# Shaping a nanobody against a bacterial WYL domain protein

The target is a bacterial WYL domain-containing protein, and the chain shown may be just one domain of it. The site combines a helical surface, which carries nonpolar and charged side chains, with neighboring strands and loops. The binder is a nanobody of 125 residues. All structures and binding effects here come from computation, not measurement.

Target sequence: MSQLQRSPELGVWYVFDKSRRIAIIRYVEVRGRRLLRSVTFDRDPAERQLIGYFPEDAMRLAVEFTWWEYIKHTGRSTSNRR

Starting binder: QVQLVESGGGLVQAGGSLRLSCAASGFISSIYTMAWFRRAPGKEREFVAAIVWRFGFTYYADSVKGRFTISRDHAKNTVSLQMNSLRPEDTAVYYCAADGSGLFIFDEGDEYNYWGQGTRVTVSA

The predicted pose of the binder on its target:
């Protein structure tokens, strides 16, 4: 089960697979709107990749989509029906 | 290349109900979000409701919260809009839209790649 943890920095969260940090979700402003942005975690910020943008009140969606994208990169099939 | 076909529009008295349906066909596996928008006479298109196809998350415009319910049927590849407690100001052409871009900005029509032809809803006083 993925775990969401709040960072010491306000408006920033980490997504974990057990002890492994897999993504960073934070508030960003895009075209005058406050959104949540999810990126992959990497120790080198330049290697982090965009996962998606989500409404500011949609953290559950952001976490579920982040987890789904992470599972896809583990080589698991996305042909699962349910 | 996704085709969307709306149905269920019509004339209804204020306080009544209607159920709209949107059937999707083609490469529907590329769709992340389906949504309803509406255009009233003399007005710009406005967002009504959206649903994230895979995860079932729903979003509503404030003007329809509590009255409208968006839902999906995976077996039929359809999205429905149950509209209750209808008001004359709900009169509009309702459009089904689908987004394959993966930017979950539900109320921005420019983020939707595919659009239906629309179905007319008229709510009389």
């Amino acid at each position: 089960m993925s775990q969401l943890q709040r960072s010491p920095e306000l408006g920033v969260w980490y997504v974990f697979d057990k002890s492994r940090r897999i993504a960073i979700i934070r508030y960003v402003e895009v075209r005058g709107r406050r959104l949540l942005r999810s990126v992959t975690f990497d120790r080198d910020p330049a290697e982090r990749q965009l996962i998606g943008y989500f409404p500011e009140d949609a953290m559950r969606l952001a976490v579920e989509f982040t987890w789904w994208e992470y599972i896809k990169h583990t080589g698991r099939s996305t042909s699962n029906r349910r | 290349q996704v085709q969307l076909v709306e149905s269920g529009g019509g004339l209804v008295q204020a306080g009544g109900s209607l159920r709209l349906s949107c059937a999707a066909s083609g490469f529907i596996s590329s769709i992340y979000t389906m949504a309803w928008f509406r255009r009233a006479p003399g007005k710009e298109r406005e967002f009504v409701a959206a649903i994230v196809w895979r995860f079932g998350f729903t979003y509503y415009a404030d003007s329809v919260k509590g009255r409208f319910t968006i839902s999906r049927d995976h077996a039929k590849n359809t999205v429905s809009l149950q509209m209750n407690s209808l008001r004359p100001e709900d009169t509009a052409v309702y459009y089904c839209a689908a987004d394959g871009s993966g930017l979950f900005i539900f109320d921005e029509g420019d983020e939707y790649n595919y659009w239906g032809q629309g179905t007319r809803v008229t709510v009389s006083a």

Numbering runs sequentially along each chain and follows no antibody scheme. In the starting model, binder Y32 in CDR1 and V52, R54, F55 and F57 in CDR2 cover the target's helical residues R60, L61, E64, F65 and W68. In CDR3, binder F104 pairs its backbone with target Y53 and rests against target F54, L61 and F65, while binder D107 and E111 form salt bridges with target R33 and R31, respectively.

Each variant is built on, and compared with, the best design so far: the incumbent.

## 1. Y32→M + F57→S + L103→G + D107→R

These mutations reduce predicted target engagement, and the starting design remains the incumbent.

Originally, binder Y32 lies against target F65 and W68, binder F57 against target R60, L61 and E64, and binder L103 against target Y53. The variant removes aromatic and aliphatic surface, and it reverses the charge that pairs with target R33. It cannot be placed reliably on the target, and the loss cannot be assigned to any one mutation.

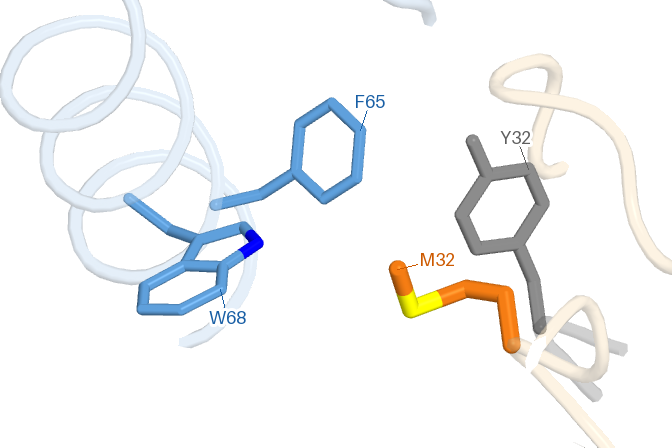
Binder Y32→M beside target F65 and W68, with the old side chain in gray, the new one in orange and target residues in blue. Here and below, any dashes link polar atoms that lie close in one sampled model; only those that persist from model to model count as bonds in the text.

## 2. R54→P

The computed verdict on R54→P is neutral for binding, so the incumbent stays.

Both arginine and proline at this CDR2 position lean on target W68. This suggests that the contact needs only some hydrocarbon surface against the indole ring, and that the loop tolerates proline's restricted backbone.

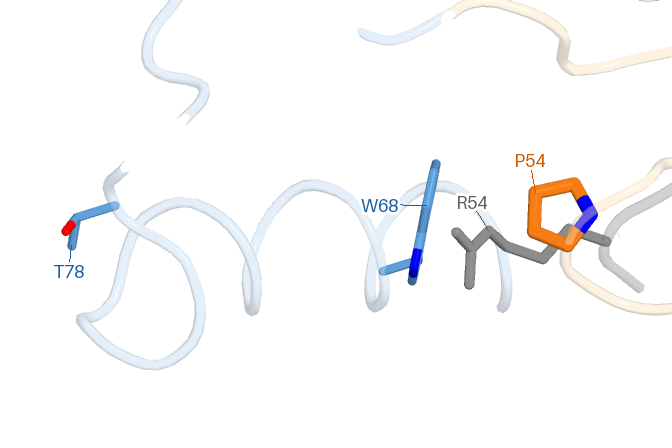
Binder R54→P with target W68 and T78.

## 3. I105→L

For I105→L, essentially no change in binding is predicted, and the mutation is not kept.

Leucine preserves this CDR3 position's contact with target L35, as suits an isomer of similar size and hydrophobicity. A salt bridge also appears between binder E108 and target R33, without evident net benefit.

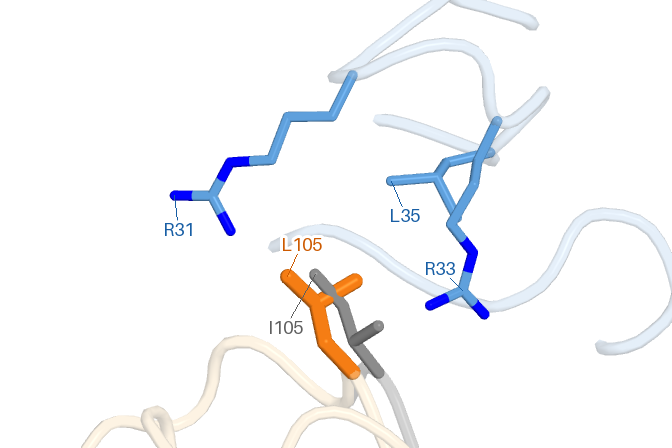
Binder I105→L with target R31, R33 and L35.

## 4. F57→Y

If F57→Y is introduced, binding is predicted to improve. This variant becomes the incumbent.

The CDR2 ring still lies across target R60, L61 and E64, and tyrosine adds a hydrogen bond to E64. A ring tipped with a hydroxyl suits a surface where nonpolar atoms adjoin a carboxylate, which plausibly explains the gain. It comes even though binder Y59 loses contact with target P55.

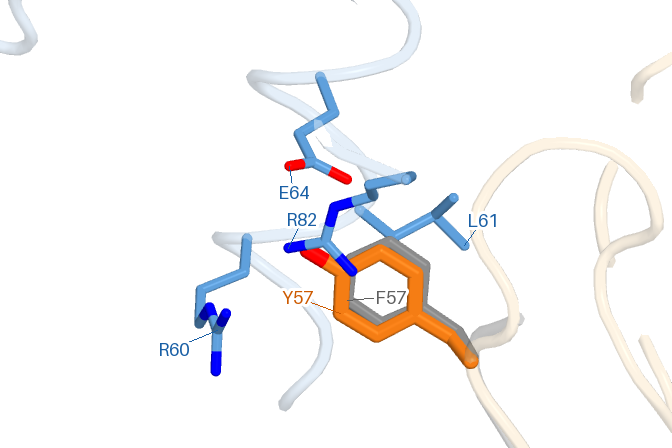
Binder F57→Y with target R60, L61 and E64.

## 5. V52→L + F55→R + F104→L + D107→N

This variant suffers a large loss of predicted affinity and is set aside.

In the incumbent, binder V52 touches target L61, binder F55 covers target E64, F65 and W68, and binder F104 sits among target F54, L61 and F65. The mutations alter this largely nonpolar packing from both CDR2 and CDR3, and also remove the charge facing target R33. No dependable bound arrangement emerges, and the individual costs cannot be separated.

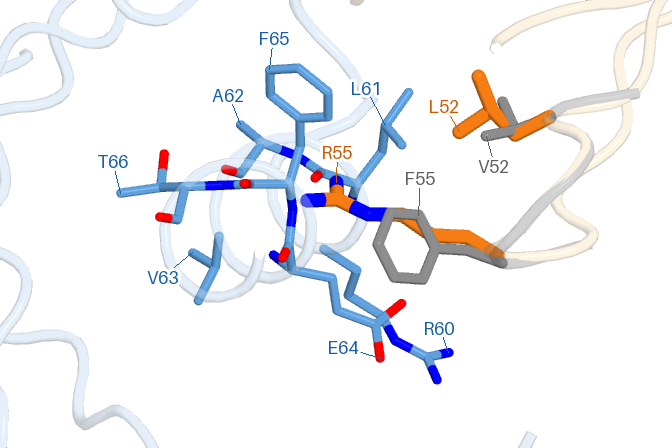
Binder F55→R and V52→L, laid onto the earlier design's pose, with target residues including L61, E64 and F65.

## 6. F55→S

Once F55→S is introduced, the nanobody is expected to be a far weaker binder. The incumbent keeps F55.

Phenylalanine here spans target E64, F65 and W68, whereas the serine variant has no well-defined placement. A small polar side chain probably leaves the target's aromatic patch uncovered.

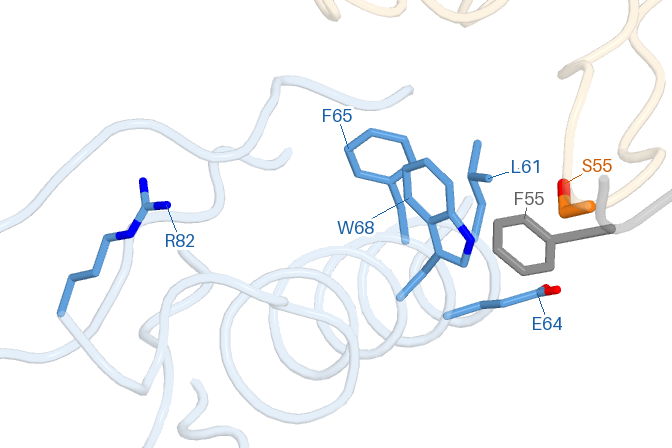
Binder F55→S with target L61, E64, F65 and W68.

## 7. F106→R

The effect of F106→R is reduced target engagement in the model, so the incumbent stands.

Binder F106 in CDR3 rests on target P55 and L61. Neither can compensate a charged group for the water it sheds on binding, so arginine is likely a poor match. Its own contacts are unknown because the modelled complex is uncertain.

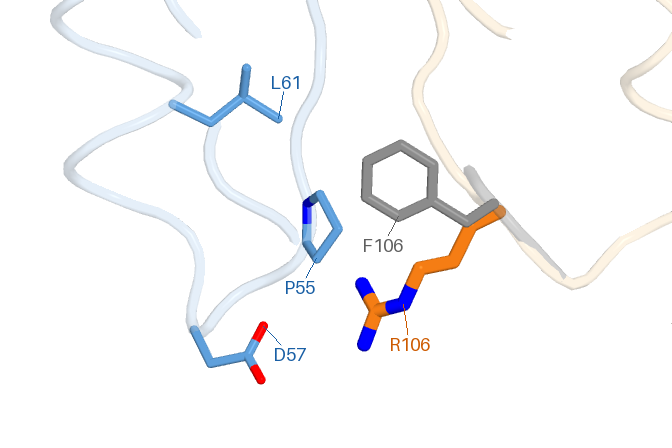
Binder F106→R with target P55, D57 and L61.

## 8. E108→R

The predicted verdict on E108→R is neutral, and glutamate is retained.

Binder E108 in CDR3 only grazes target R33, and its replacement brings a positive charge near target R31. Repulsion might seem likely, but flexible side chains at the rim of an interface can stay solvated, which may explain the tolerance.

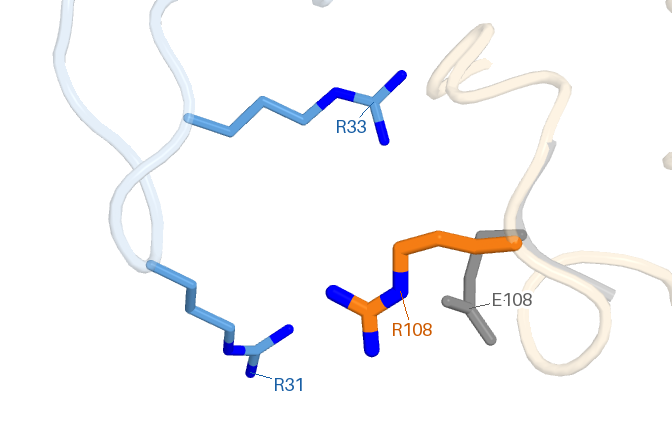
Binder E108→R with target R31 and R33.

## 9. Y57→L

For Y57→L, the computed change in binding is a decrease. Tyrosine stays.

Leucine cannot reproduce the hydrogen bond to target E64, and it lacks the flat ring that lies over target R60, L61 and E64. The variant's position on the target is unresolved. Hydrophobicity alone appears insufficient at binder position 57.

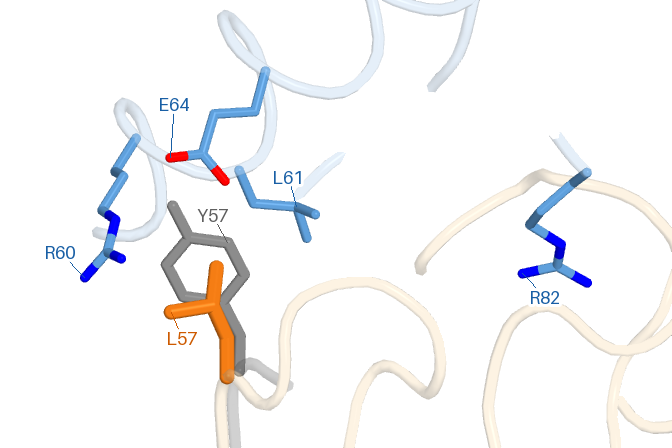
Binder Y57→L with target R60, L61 and E64.

## 10. G102→N

If G102→N is introduced, the prediction is a large improvement in binding. The new incumbent carries F57→Y + G102→N.

Glycine at this CDR3 position merely brushes target G52 and Y53. Asparagine hydrogen-bonds to the backbone of target I51 and fits against target I51, G52 and F65, while its own backbone pairs with that of target Y53. Binder F104 also gains packing against Y53.

The likely lesson is that an exposed strand offers backbone groups as hydrogen-bond partners. A short amide side chain can reach them while the loop stays close enough to pair with the strand.

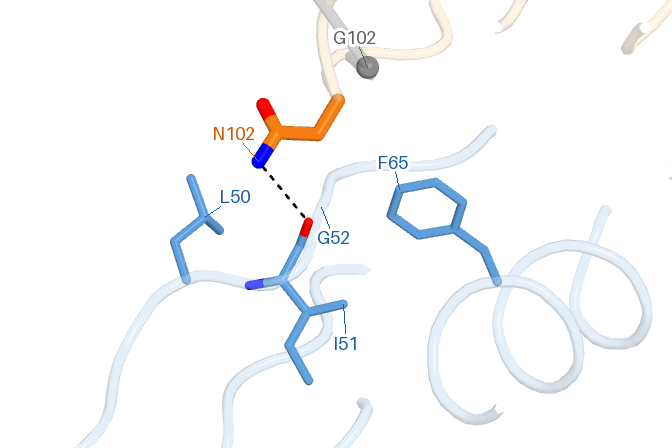
Binder G102→N with target L50, I51, G52 and F65.

## 11. Y57→G

The Y57→G variant loses predicted affinity and is not carried forward.

Glycine makes no lasting contact with the target, giving up both the packing against target R60, L61 and E64 and the hydrogen bond to E64. Binder I105 also parts from target L35. Together with the leucine result, this points to a preference for an aromatic ring at position 57.

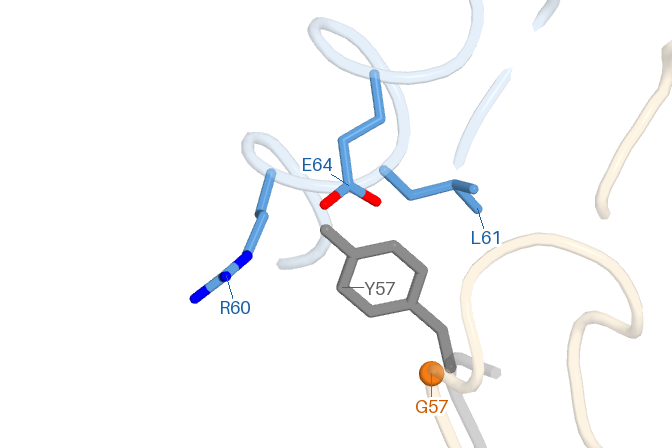
Binder Y57→G with target R60, L61 and E64.

## 12. F55→K

With F55→K in place, the nanobody becomes a far weaker binder in the model. The incumbent is unchanged.

Lysine could in principle pair with target E64, but no trustworthy complex is obtained. The phenylalanine it replaces also covers target F65 and W68. As with serine, the probable cost is placing a polar group where those rings favor nonpolar surface.

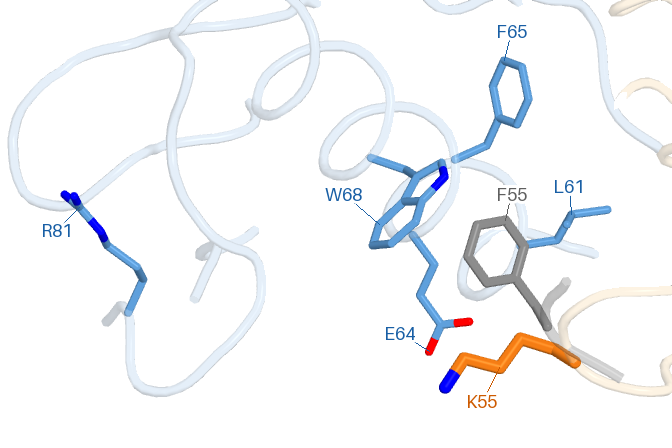
Binder F55→K with target L61, E64, F65 and W68.

## 13. R54→P + F55→V + L103→I + I105→V

Together, these mutations improve predicted target engagement, and all four pass into the incumbent.

In CDR2, binder P54 keeps the contact with target W68, and binder V55 touches target E64 and W68 but no longer F65. In CDR3, binder I103 stays against target Y53. Binder V105 only skims target R33, where I105 had rested on R33 and L35. Elsewhere, binder Y32 regains a contact with target W68 that had lapsed. Binder Y57 loses its hydrogen bond to target E64, and binder N102 and F104 lose their packing against target F65 and Y53, respectively.

These contacts do not explain the gain, and no single mutation can be credited; R54→P alone was neutral in an earlier background. Position 55 evidently need not be aromatic in this setting, perhaps because valine, unlike serine or lysine, keeps it nonpolar.

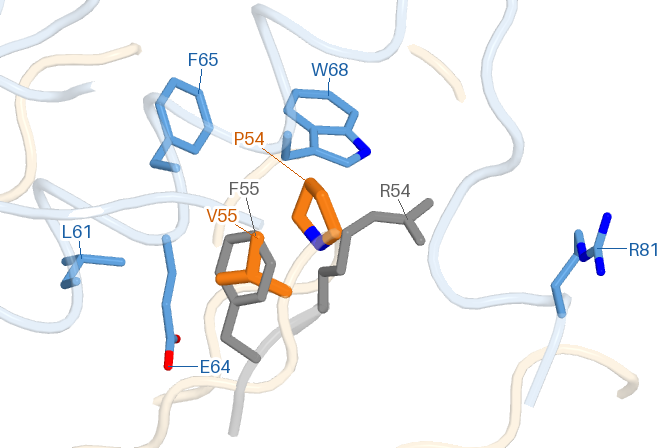
Binder F55→V and R54→P with target L61, E64, F65 and W68.

## 14. Y32→L

Y32→L is computed to be neutral for binding, so tyrosine remains.

Leucine at this CDR1 position meets target F65 and W68 just as tyrosine does. Nonpolar bulk seems to be enough here, in contrast to position 57, where the same substitution weakens predicted binding.

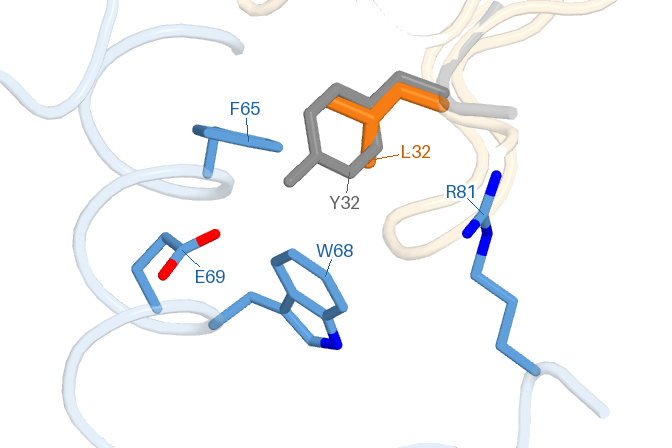
Binder Y32→L with target F65, W68 and E69.

## 15. E108→R

On the present incumbent, the predicted binding change for E108→R is again negligible, and it is not adopted.

Binder E108 now has no persistent target contact, and arginine makes only a glancing one with target R33. Tolerance of a charge reversal in both backgrounds suggests that this position contributes little.

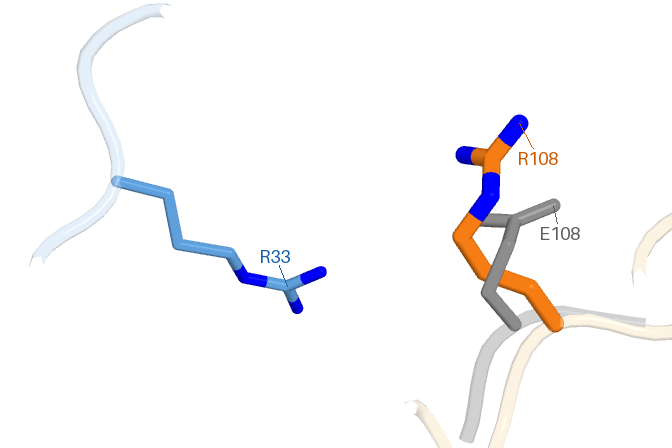
Binder E108→R with target R33.

## 16. F106→I

If F106→I is introduced, binding is expected to be severely impaired. The incumbent keeps F106.

Isoleucine is hydrophobic, yet the variant cannot be positioned with confidence. Since arginine also fares poorly here, the surface formed by target P55 and L61 probably favors the shape and reach of a phenyl ring as well as its nonpolar character.

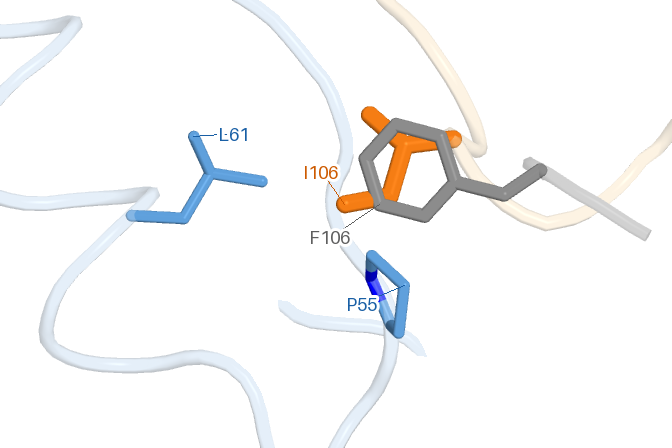
Binder F106→I with target P55 and L61.

## The resulting design and the target's preferences

The best design is variant 13, which carries R54→P + F55→V + F57→Y + G102→N + L103→I + I105→V. It is predicted to bind far better than the starting design, with moderate confidence in its modelled interface.

Final binder: QVQLVESGGGLVQAGGSLRLSCAASGFISSIYTMAWFRRAPGKEREFVAAIVWPVGYTYYADSVKGRFTISRDHAKNTVSLQMNSLRPEDTAVYYCAADGSNIFVFDEGDEYNYWGQGTRVTVSA

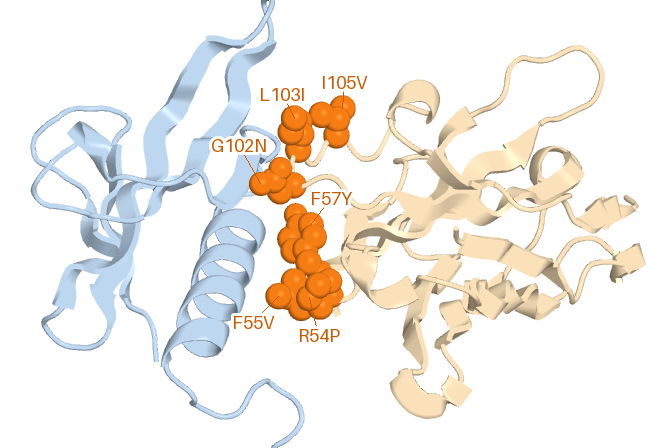
The whole final complex, with the target in pale blue, the binder in pale orange and side chains that differ from the start as orange spheres.

Along the target's strand, the predictions favor a CDR3 that hydrogen-bonds to the backbone. Asparagine at binder position 102, the most beneficial single mutation, engages target I51 and joins binder F104 in backbone pairing with target Y53. F104 also covers target F54, L61 and F65, though its role is never tested alone. Nearby, binder position 106 favors phenylalanine against target P55 and L61.

Over the target's helix, the predictions favor an aromatic residue at binder position 57, preferably tyrosine, although in the final model it retains only its contact with target L61. Binder position 55 favors a nonpolar side chain: phenylalanine, or valine with its accompanying mutations. Binder positions 32, 54, 105 and 108 tolerate the single substitutions tried.

The choices to avoid, according to the predictions, are serine or a positive charge at binder position 55, leucine or glycine at 57, and arginine or isoleucine at 106.